# Side-chain substitutions in a minibinder against an ArsR-type domain

The starting design was an 80-residue helical minibinder that lay with its first two helices against a bacterial HTH ArsR-type domain-containing protein. All structures and outcomes described here were computed, and none was measured.

Target sequence: MFLSFSFLKNKTAVIFKAFCDENRIRIIKLLRSGEKCACKLLEEINVTQPTLSHHMKILCDAEIVVGRKEGKWTHYSISEKGVEQAKECLQLLTARDDECENKSCCE

Starting binder sequence: GEEEIIFDIEEMKQAIKELVALAEKEGDDIEDLVYYFYFYLEENGADDIELTEEQAKELIEAAKEDDEALEEKIQKILLN

Predicted structure:
């Protein structure tokens, strides 16, 4: 309870960082077709493995992407739940005072 | 197996230097960079390396100095 609004504030900055890079946007678009291993992402994006790892960490911290380790490779997919949380976070952040009529959503 | 993926010192050196450069470009601090490095190690199957945050910071600082300092630290900390 006492971490809810503090967590949302930190999460918002983390979420916007995730979308603030052209390579991260390209990665998200590639994942729209389903889960992909890091090896497949490397084949489709012209970056080094350390650079891909950097981007995936940022996307995973924002919970836009989730990783599933299988053997020596991590498989990445878009998190439907994380995307819905990001939409809510943006809505709460930008809601006008007269549009957020009940105090329970904004306390 | 136990030795199927071996870190090449040159590859590790370049990886650390790339992570430093990316963090500087994005304005990340040293604490963020430590966790980018942990994540990189985990993705490469080196999550059994017990690297402390202080050791990670030593590698990061060495990468900002010169290649020989970084190579020596990699040997001592990661390949020990």
């Amino acid at each position: 309870m006492f971490l809810s609004f503090s967590f949302l504030k930190n999460k918002t900055a983390v979420i916007f960082k995730a979308f603030c890079d052209e390579n991260r946007i390209r990665i998200i678009k590639l994942l729209r077709s389903g889960e992909k291993c890091a090896c497949k992402l490397l084949e489709e994006i012209n970056v080094t493995q350390p650079t891909l790892s950097h981007h995936m960490k940022i996307l995973c911290d924002a919970e836009i992407v989730v990783g599933r380790k299988e053997g020596k490779w991590t498989h990445y997919s878009i998190s439907e739940k994380g995307v819905e949380q990001a939409k809510e976070c943006l809505q709460l952040l930008t809601a006008r005072d007269d549009e957020c009529e009940n105090k329970s959503c904004c306390e | 197996g136990e030795e199927e993926i071996i870190f090449d010192i040159e590859e590790m050196k370049q990886a650390i230097k790339e992570l430093v450069a990316l963090a500087e470009k994005e304005g990340d601090d040293i604490e963020d960079l430590v966790y980018y490095f942990y994540f990189y190690l985990e993705e490469n199957g080196a999550d059994d390396i017990e690297l402390t945050e202080e050791q990670a910071k030593e590698l990061i600082e060495a990468a900002k100095e010169d290649d020989e300092a970084l190579e020596e630290k990699i040997q001592k900390i990661l390949l020990n």

From the binder's first helix, Ala15, Glu18 and Leu22 met the target's Thr48, Pro50, Thr51 and His54. From its second, Tyr36, Phe39 and Tyr40 covered the target helix between Gln49 and Ile58. Around these, the binder's Glu26, Asp28, Glu43 and Asn44 made polar contacts with the target's Arg24, Lys17, Tyr76 and Gln49, respectively.

## Design 1: Y35E

Judged against the starting design, the Y35E variant's predicted hold on the target was firmer. The binder's Tyr35 had only grazed the target's Lys57, whereas glutamate formed a salt bridge with it. Pairing opposite charges probably made better use of this position. The design became the running best.

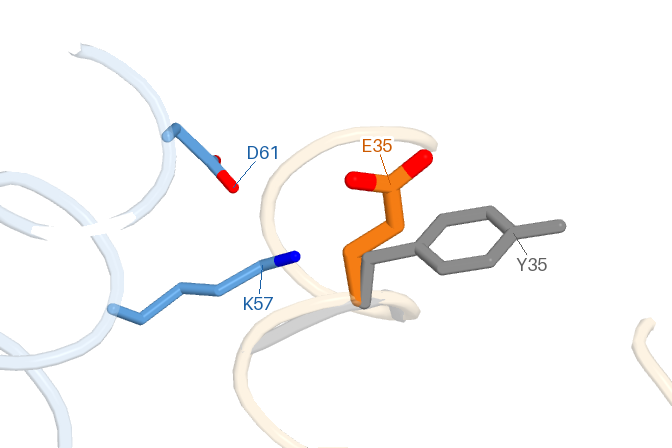
Y35E near the target's Lys57 and Asp61, with the old side chain gray, the new one orange and target residues blue. The close-ups each come from a single predicted structure, whose polar contacts are dashed; the text follows the consensus of the predictions, so the two can differ.

## Design 2: A15L, L19Q, L22F, F39Y

Carrying A15L, L19Q, L22F and F39Y, the binder was predicted to attach far less firmly. Leu15 still met the target's Pro50, Gln19 settled against His54, and Phe22 extended its reach to His55 and Ile58. The binder's Tyr39 traded packing on the target's Met56 for a hydrogen bond to Tyr76, while its Glu26 lost a hydrogen bond to His54. Larger side chains may have disturbed the first helix's fit, but no single substitution could be blamed.

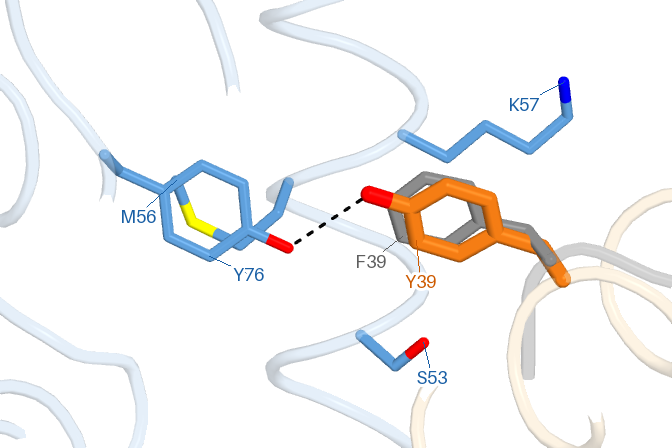
F39Y with the target's Ser53, Met56, Lys57 and Tyr76.

## Design 3: E18Y

In terms of predicted binding, E18Y was a large step backward from the running best. The binder's Glu18 had hydrogen-bonded to the target's Thr48 and Thr51; with tyrosine, the complex could not be modelled reliably. A carboxylate can accept bonds from neighboring hydroxyls in a way that a bulky phenol probably could not reproduce.

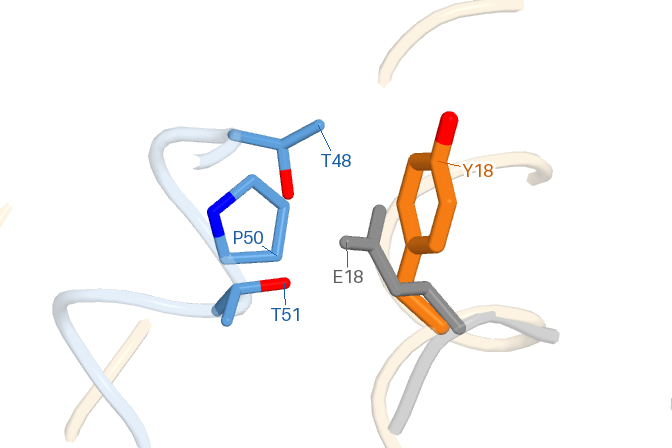
E18Y with the target's Thr48, Pro50 and Thr51.

## Design 4: A15P, E35R, Y40G, E42D

With A15P, E35R, Y40G and E42D, the predicted hold was far looser, and the binder's placement was too uncertain to assign contacts. Proline and glycine tend to destabilize helices, Gly40 removed the ring that had covered the target's Gln49 and Pro50, and Arg35 put a positive charge where the target's Lys57 had found a partner. Any of these could have contributed.

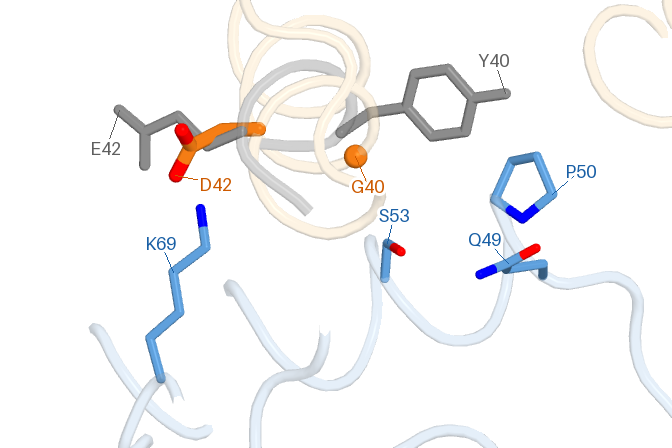
Y40G and E42D with the target's Gln49, Pro50, Ser53 and Lys69.

## Design 5: E35W, Y36S, F39E, E43S

Carrying E35W, Y36S, F39E and E43S, the binder was expected to attach much less firmly, and it shifted on the target. Trp35 replaced the salt bridge to the target's Lys57 with packing. Ser36 lost the tyrosine's bond to Lys17 and scarcely reached the target helix. Glu39 gave up the target's Met56 but bonded to Tyr76, which Ser43 had released. Removing both central rings plausibly cost more than new contacts could repay, including a salt bridge from the binder's Asp32 to Lys57.

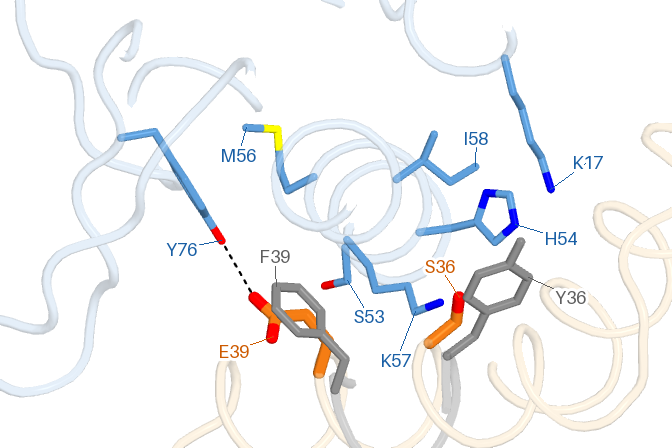
F39E and Y36S with the target's Lys17, Ser53, His54, Met56, Lys57, Ile58 and Tyr76.

## Design 6: F39K

For modelled binding, F39K was a major setback. The binder's Phe39 had rested on the target's Ser53, Met56 and Lys57. Lysine lost that packing and hydrogen-bonded to the target's Tyr76 instead, suggesting that a flexible, charged chain was a poor replacement for a broad nonpolar face.

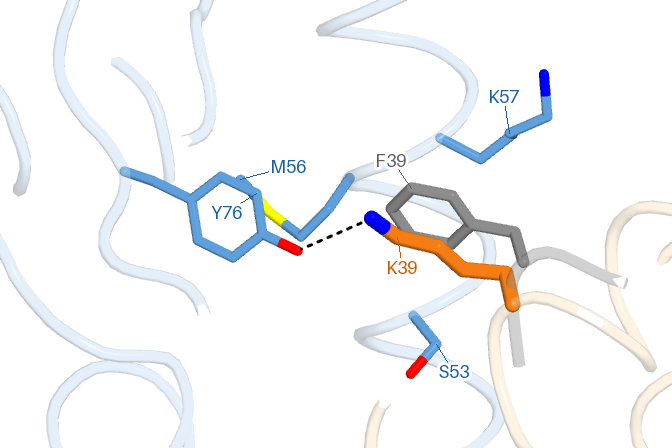
F39K with the target's Ser53, Met56, Lys57 and Tyr76.

## Design 7: F39T

Against the running best, the F39T variant's computed hold was much looser. Threonine only brushed the target's Lys57, and the binder's Glu26 lost its bond to the target's His54. This short, branched side chain was apparently unable to cover the patch the ring had occupied.

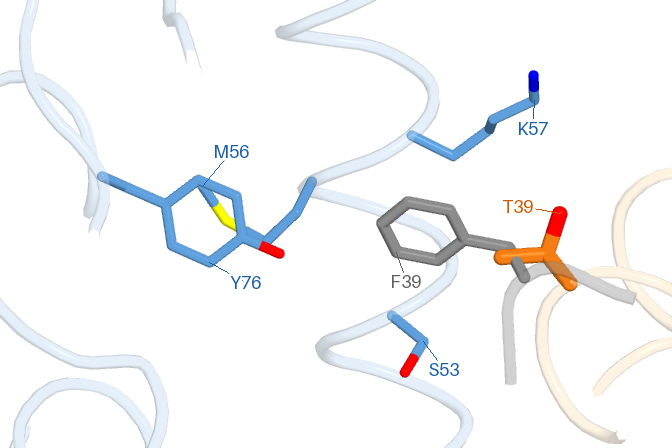
F39T with the target's Ser53, Met56, Lys57 and Tyr76.

## Design 8: F39Y

Carrying F39Y alone, the binder was predicted to attach about as firmly as the running best, which kept phenylalanine. Tyrosine lost the target's Met56 but still packed against Ser53 and Lys57 and added a hydrogen bond to Tyr76. Since lysine had made that bond too, the ring seemed to be what mattered. The loss in design 2 therefore probably involved its first-helix substitutions.

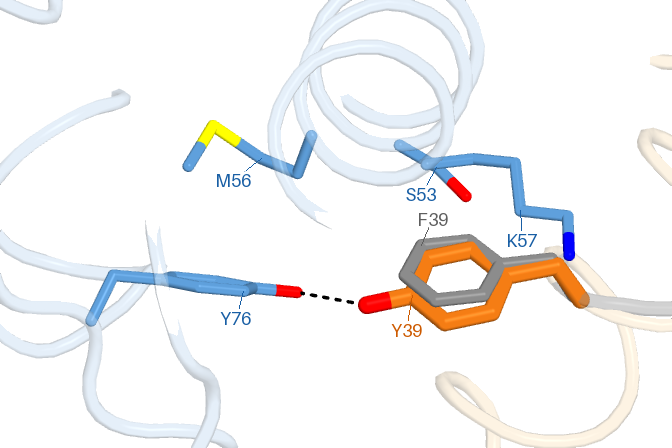
F39Y on its own, with the target's Ser53, Met56, Lys57 and Tyr76.

## Design 9: E26D, E43Q, E53D, L70F

In terms of predicted binding, the combination of E26D, E43Q, E53D and L70F was an improvement. The shorter Asp26 rested against the target's Lys17, giving up bonds to Arg24 and His54 but also escaping the like charge of Asp21. Gln43, whose amide can both donate and accept hydrogen bonds, engaged the target's Thr74 as well as Tyr76. The binder's positions 53 and 70 made no lasting target contact, and its Glu35 lost the salt bridge to Lys57. The gain could not be apportioned, and all four substitutions passed into the new running best.

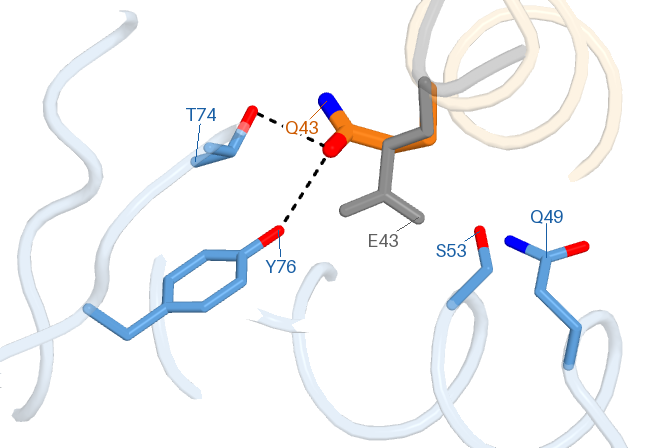
E43Q with the target's Gln49, Ser53, Thr74 and Tyr76.

## Design 10: Y40W

The Y40W variant's predicted hold was neither firmer nor looser. Tryptophan still covered the target's Pro50 and exchanged packing on Gln49 for a hydrogen bond. Either ring appeared to serve, and the binder kept Tyr40.

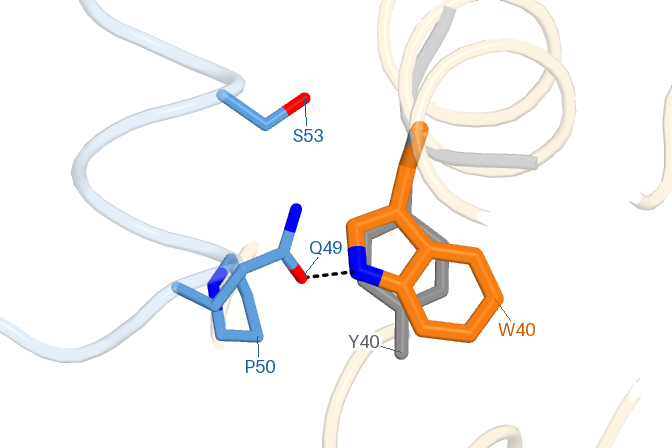
Y40W with the target's Gln49, Pro50 and Ser53.

## Design 11: E35K, F39W, E42D, Q43K

Carrying E35K, F39W, E42D and Q43K, the binder was expected to attach less firmly. Trp39 kept the old packing, reached the target's Cys60 and hydrogen-bonded to Ser53. However, the binder's Tyr36 and Tyr40 lost their packing on the target's Ile58 and Gln49, respectively, and its Lys43 bonded to Thr74 without Tyr76. The substitutions at 35 and 42 altered only marginal contacts. The larger ring may have displaced its neighbors, or the added positive charge may have suited this lysine-rich surface poorly.

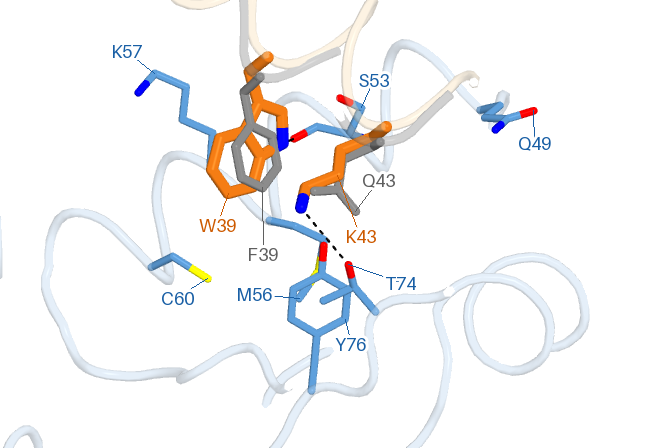
F39W and Q43K with the target's Gln49, Ser53, Met56, Lys57, Cys60, Thr74 and Tyr76.

## Design 12: G45D

For predicted binding, G45D was neither a gain nor a loss, and it was not retained. In a binder loop where glycine had made no stable contact, aspartate formed a salt bridge with the target's Lys69. Water competes for such peripheral charge pairs, which may explain the lack of benefit.

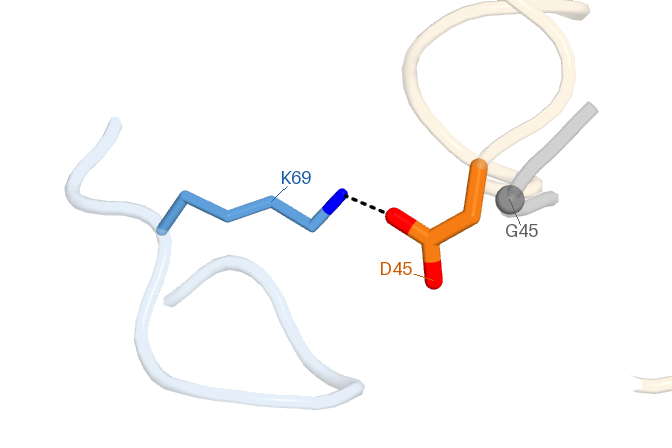
G45D with the target's Lys69.

## Design 13: L19F, L22F, D28Y, Y36Q

With L19F, L22F, D28Y and Y36Q, the modelled hold was far looser, and the binder moved on the target. Phe19, Phe22 and Tyr28 all pressed against the target's His54, and Gln36 hydrogen-bonded to it while losing Ile58. The target's Lys17 lost both its salt bridge from Asp28 and its hydrogen bond from Tyr36. Crowding around the histidine and abandoning the lysine were both plausible causes.

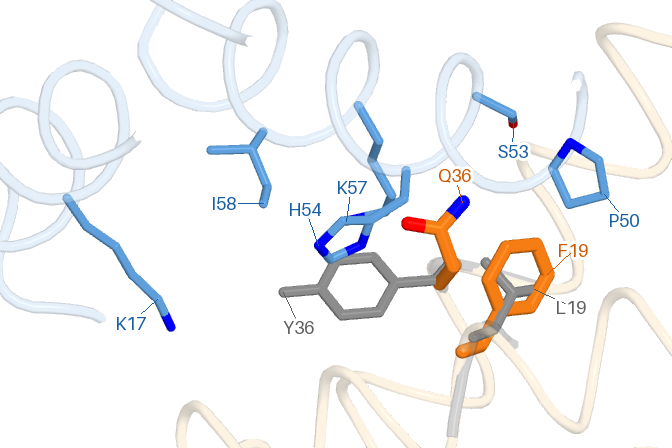
Y36Q and L19F with the target's Lys17, Pro50, Ser53, His54, Lys57 and Ile58.

## Design 14: L22Q

Carrying L22Q, the binder was predicted to attach less firmly. Leucine had packed against the target's Thr51 and His54, but glutamine kept only His54. A new salt bridge from the binder's Lys25 to the target's Asp21 did not compensate, suggesting that this spot needed a nonpolar side chain.

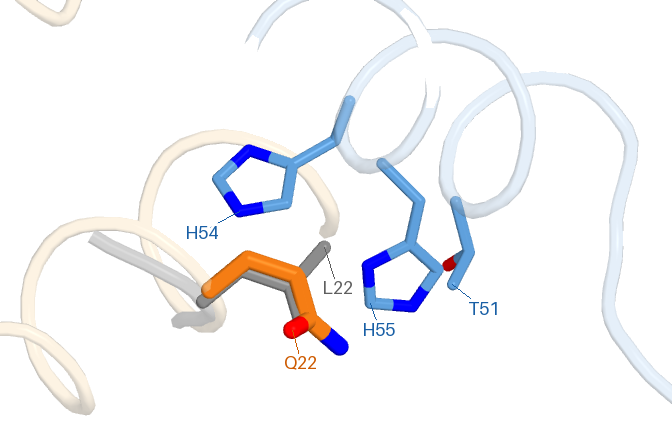
L22Q with the target's Thr51, His54 and His55.

## Design 15: D32Q

In computed binding, D32Q was about level with the running best and was not adopted. The binder's Asp32 had formed a salt bridge with Lys9 in a target loop, whereas glutamine merely skimmed the target's Asp61. That bridge apparently contributed little.

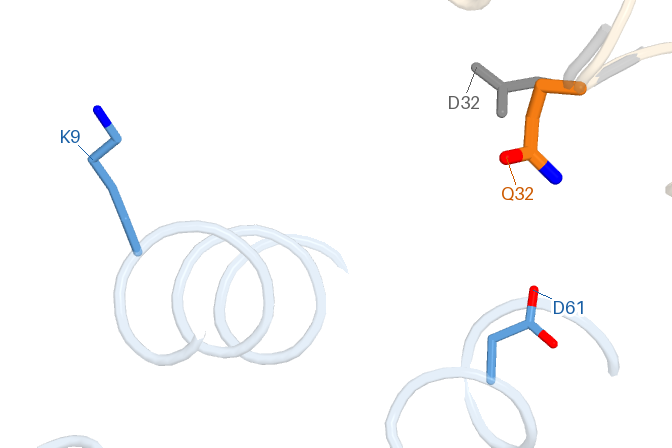
D32Q with the target's Lys9 and Asp61.

## Design 16: E4N

The E4N variant's predicted hold was essentially unchanged. Neither side chain, near the binder's N-terminus, kept contact with the target, and Glu4 stayed.

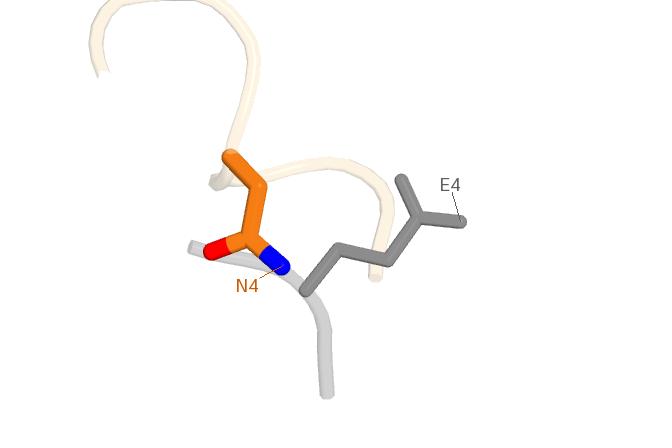
E4N, with the old binder laid onto the new pose and no target residue near enough to draw.

## Design 17: A15E, E18L, D32K, Y36F

Carrying A15E, E18L, D32K and Y36F, the binder was expected to attach far less firmly. Glu15 still met the target's Pro50, but Leu18 could not hydrogen-bond to Thr48 and Thr51. Lys32 lost the bridge to the target's Lys9, and Phe36 kept its packing but lacked the hydroxyl that had engaged Lys17. The binder's Glu35 regained its bridge to the target's Lys57, though near the like-charged Asp61. Given design 3, losing Glu18 was a likely contributor, although it was not isolated here.

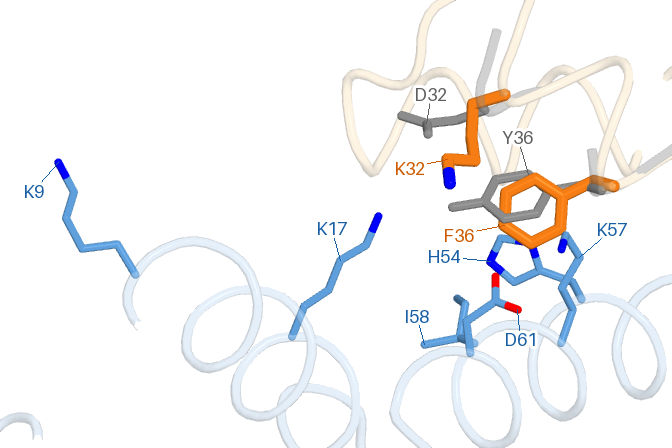
Y36F and D32K with the target's Lys9, Lys17, His54, Lys57, Ile58 and Asp61.

## Design 18: E68A

In terms of predicted binding, E68A brought no clear change and was not kept. Neither residue at this position, in the binder's fourth helix, made lasting contact with the target.

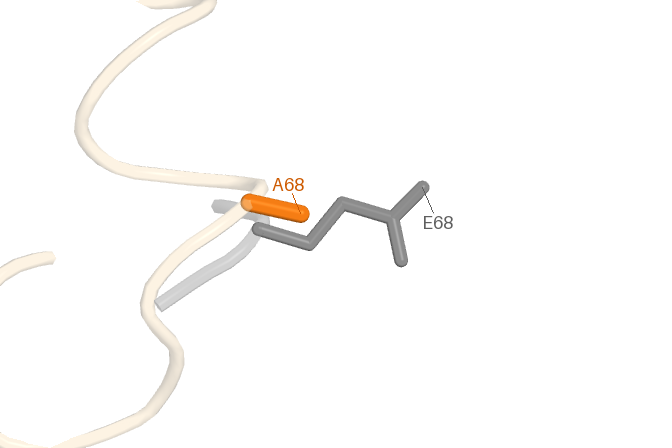
E68A, with no target residue near enough to draw.

## The final design

Design 9 was the best overall, carrying Y35E, E26D, E43Q, E53D and L70F. Its interface was modelled with confidence, and its predicted binding was better than that of the starting design.

Final binder sequence: GEEEIIFDIEEMKQAIKELVALAEKDGDDIEDLVEYFYFYLEQNGADDIELTDEQAKELIEAAKEDDEAFEEKIQKILLN

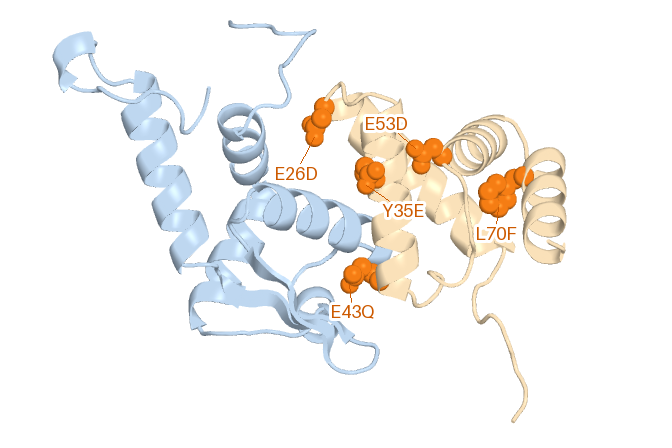
The final complex, with the target pale blue, the binder pale orange and side chains that differ from the start as orange spheres.

## What the target wants from a binder

The predictions favored close coverage of the target helix from Gln49 to Ile58. The clearest needs in the binder were phenylalanine or tyrosine at 39, over the target's Ser53 and Lys57; glutamate at 18, facing Thr48 and Thr51; and nonpolar leucine at 22, against Thr51 and His54. Tyrosine or tryptophan served at binder position 40, over the target's Pro50. The binder's Tyr36 and Asp28, both engaging the target's Lys17, appeared worth keeping, although they were only ever replaced alongside other residues.

At the margins, the predictions favored glutamate over tyrosine at binder position 35, though its salt bridge did not persist, and Asp26 and Gln43 as part of a group. Adding or removing a peripheral salt bridge at 45 or 32 mattered little. They disfavored small or charged residues at 39, tyrosine at 18, glutamine at 22, and combinations that added bulk to the first helix or put proline and glycine into the contacting helices.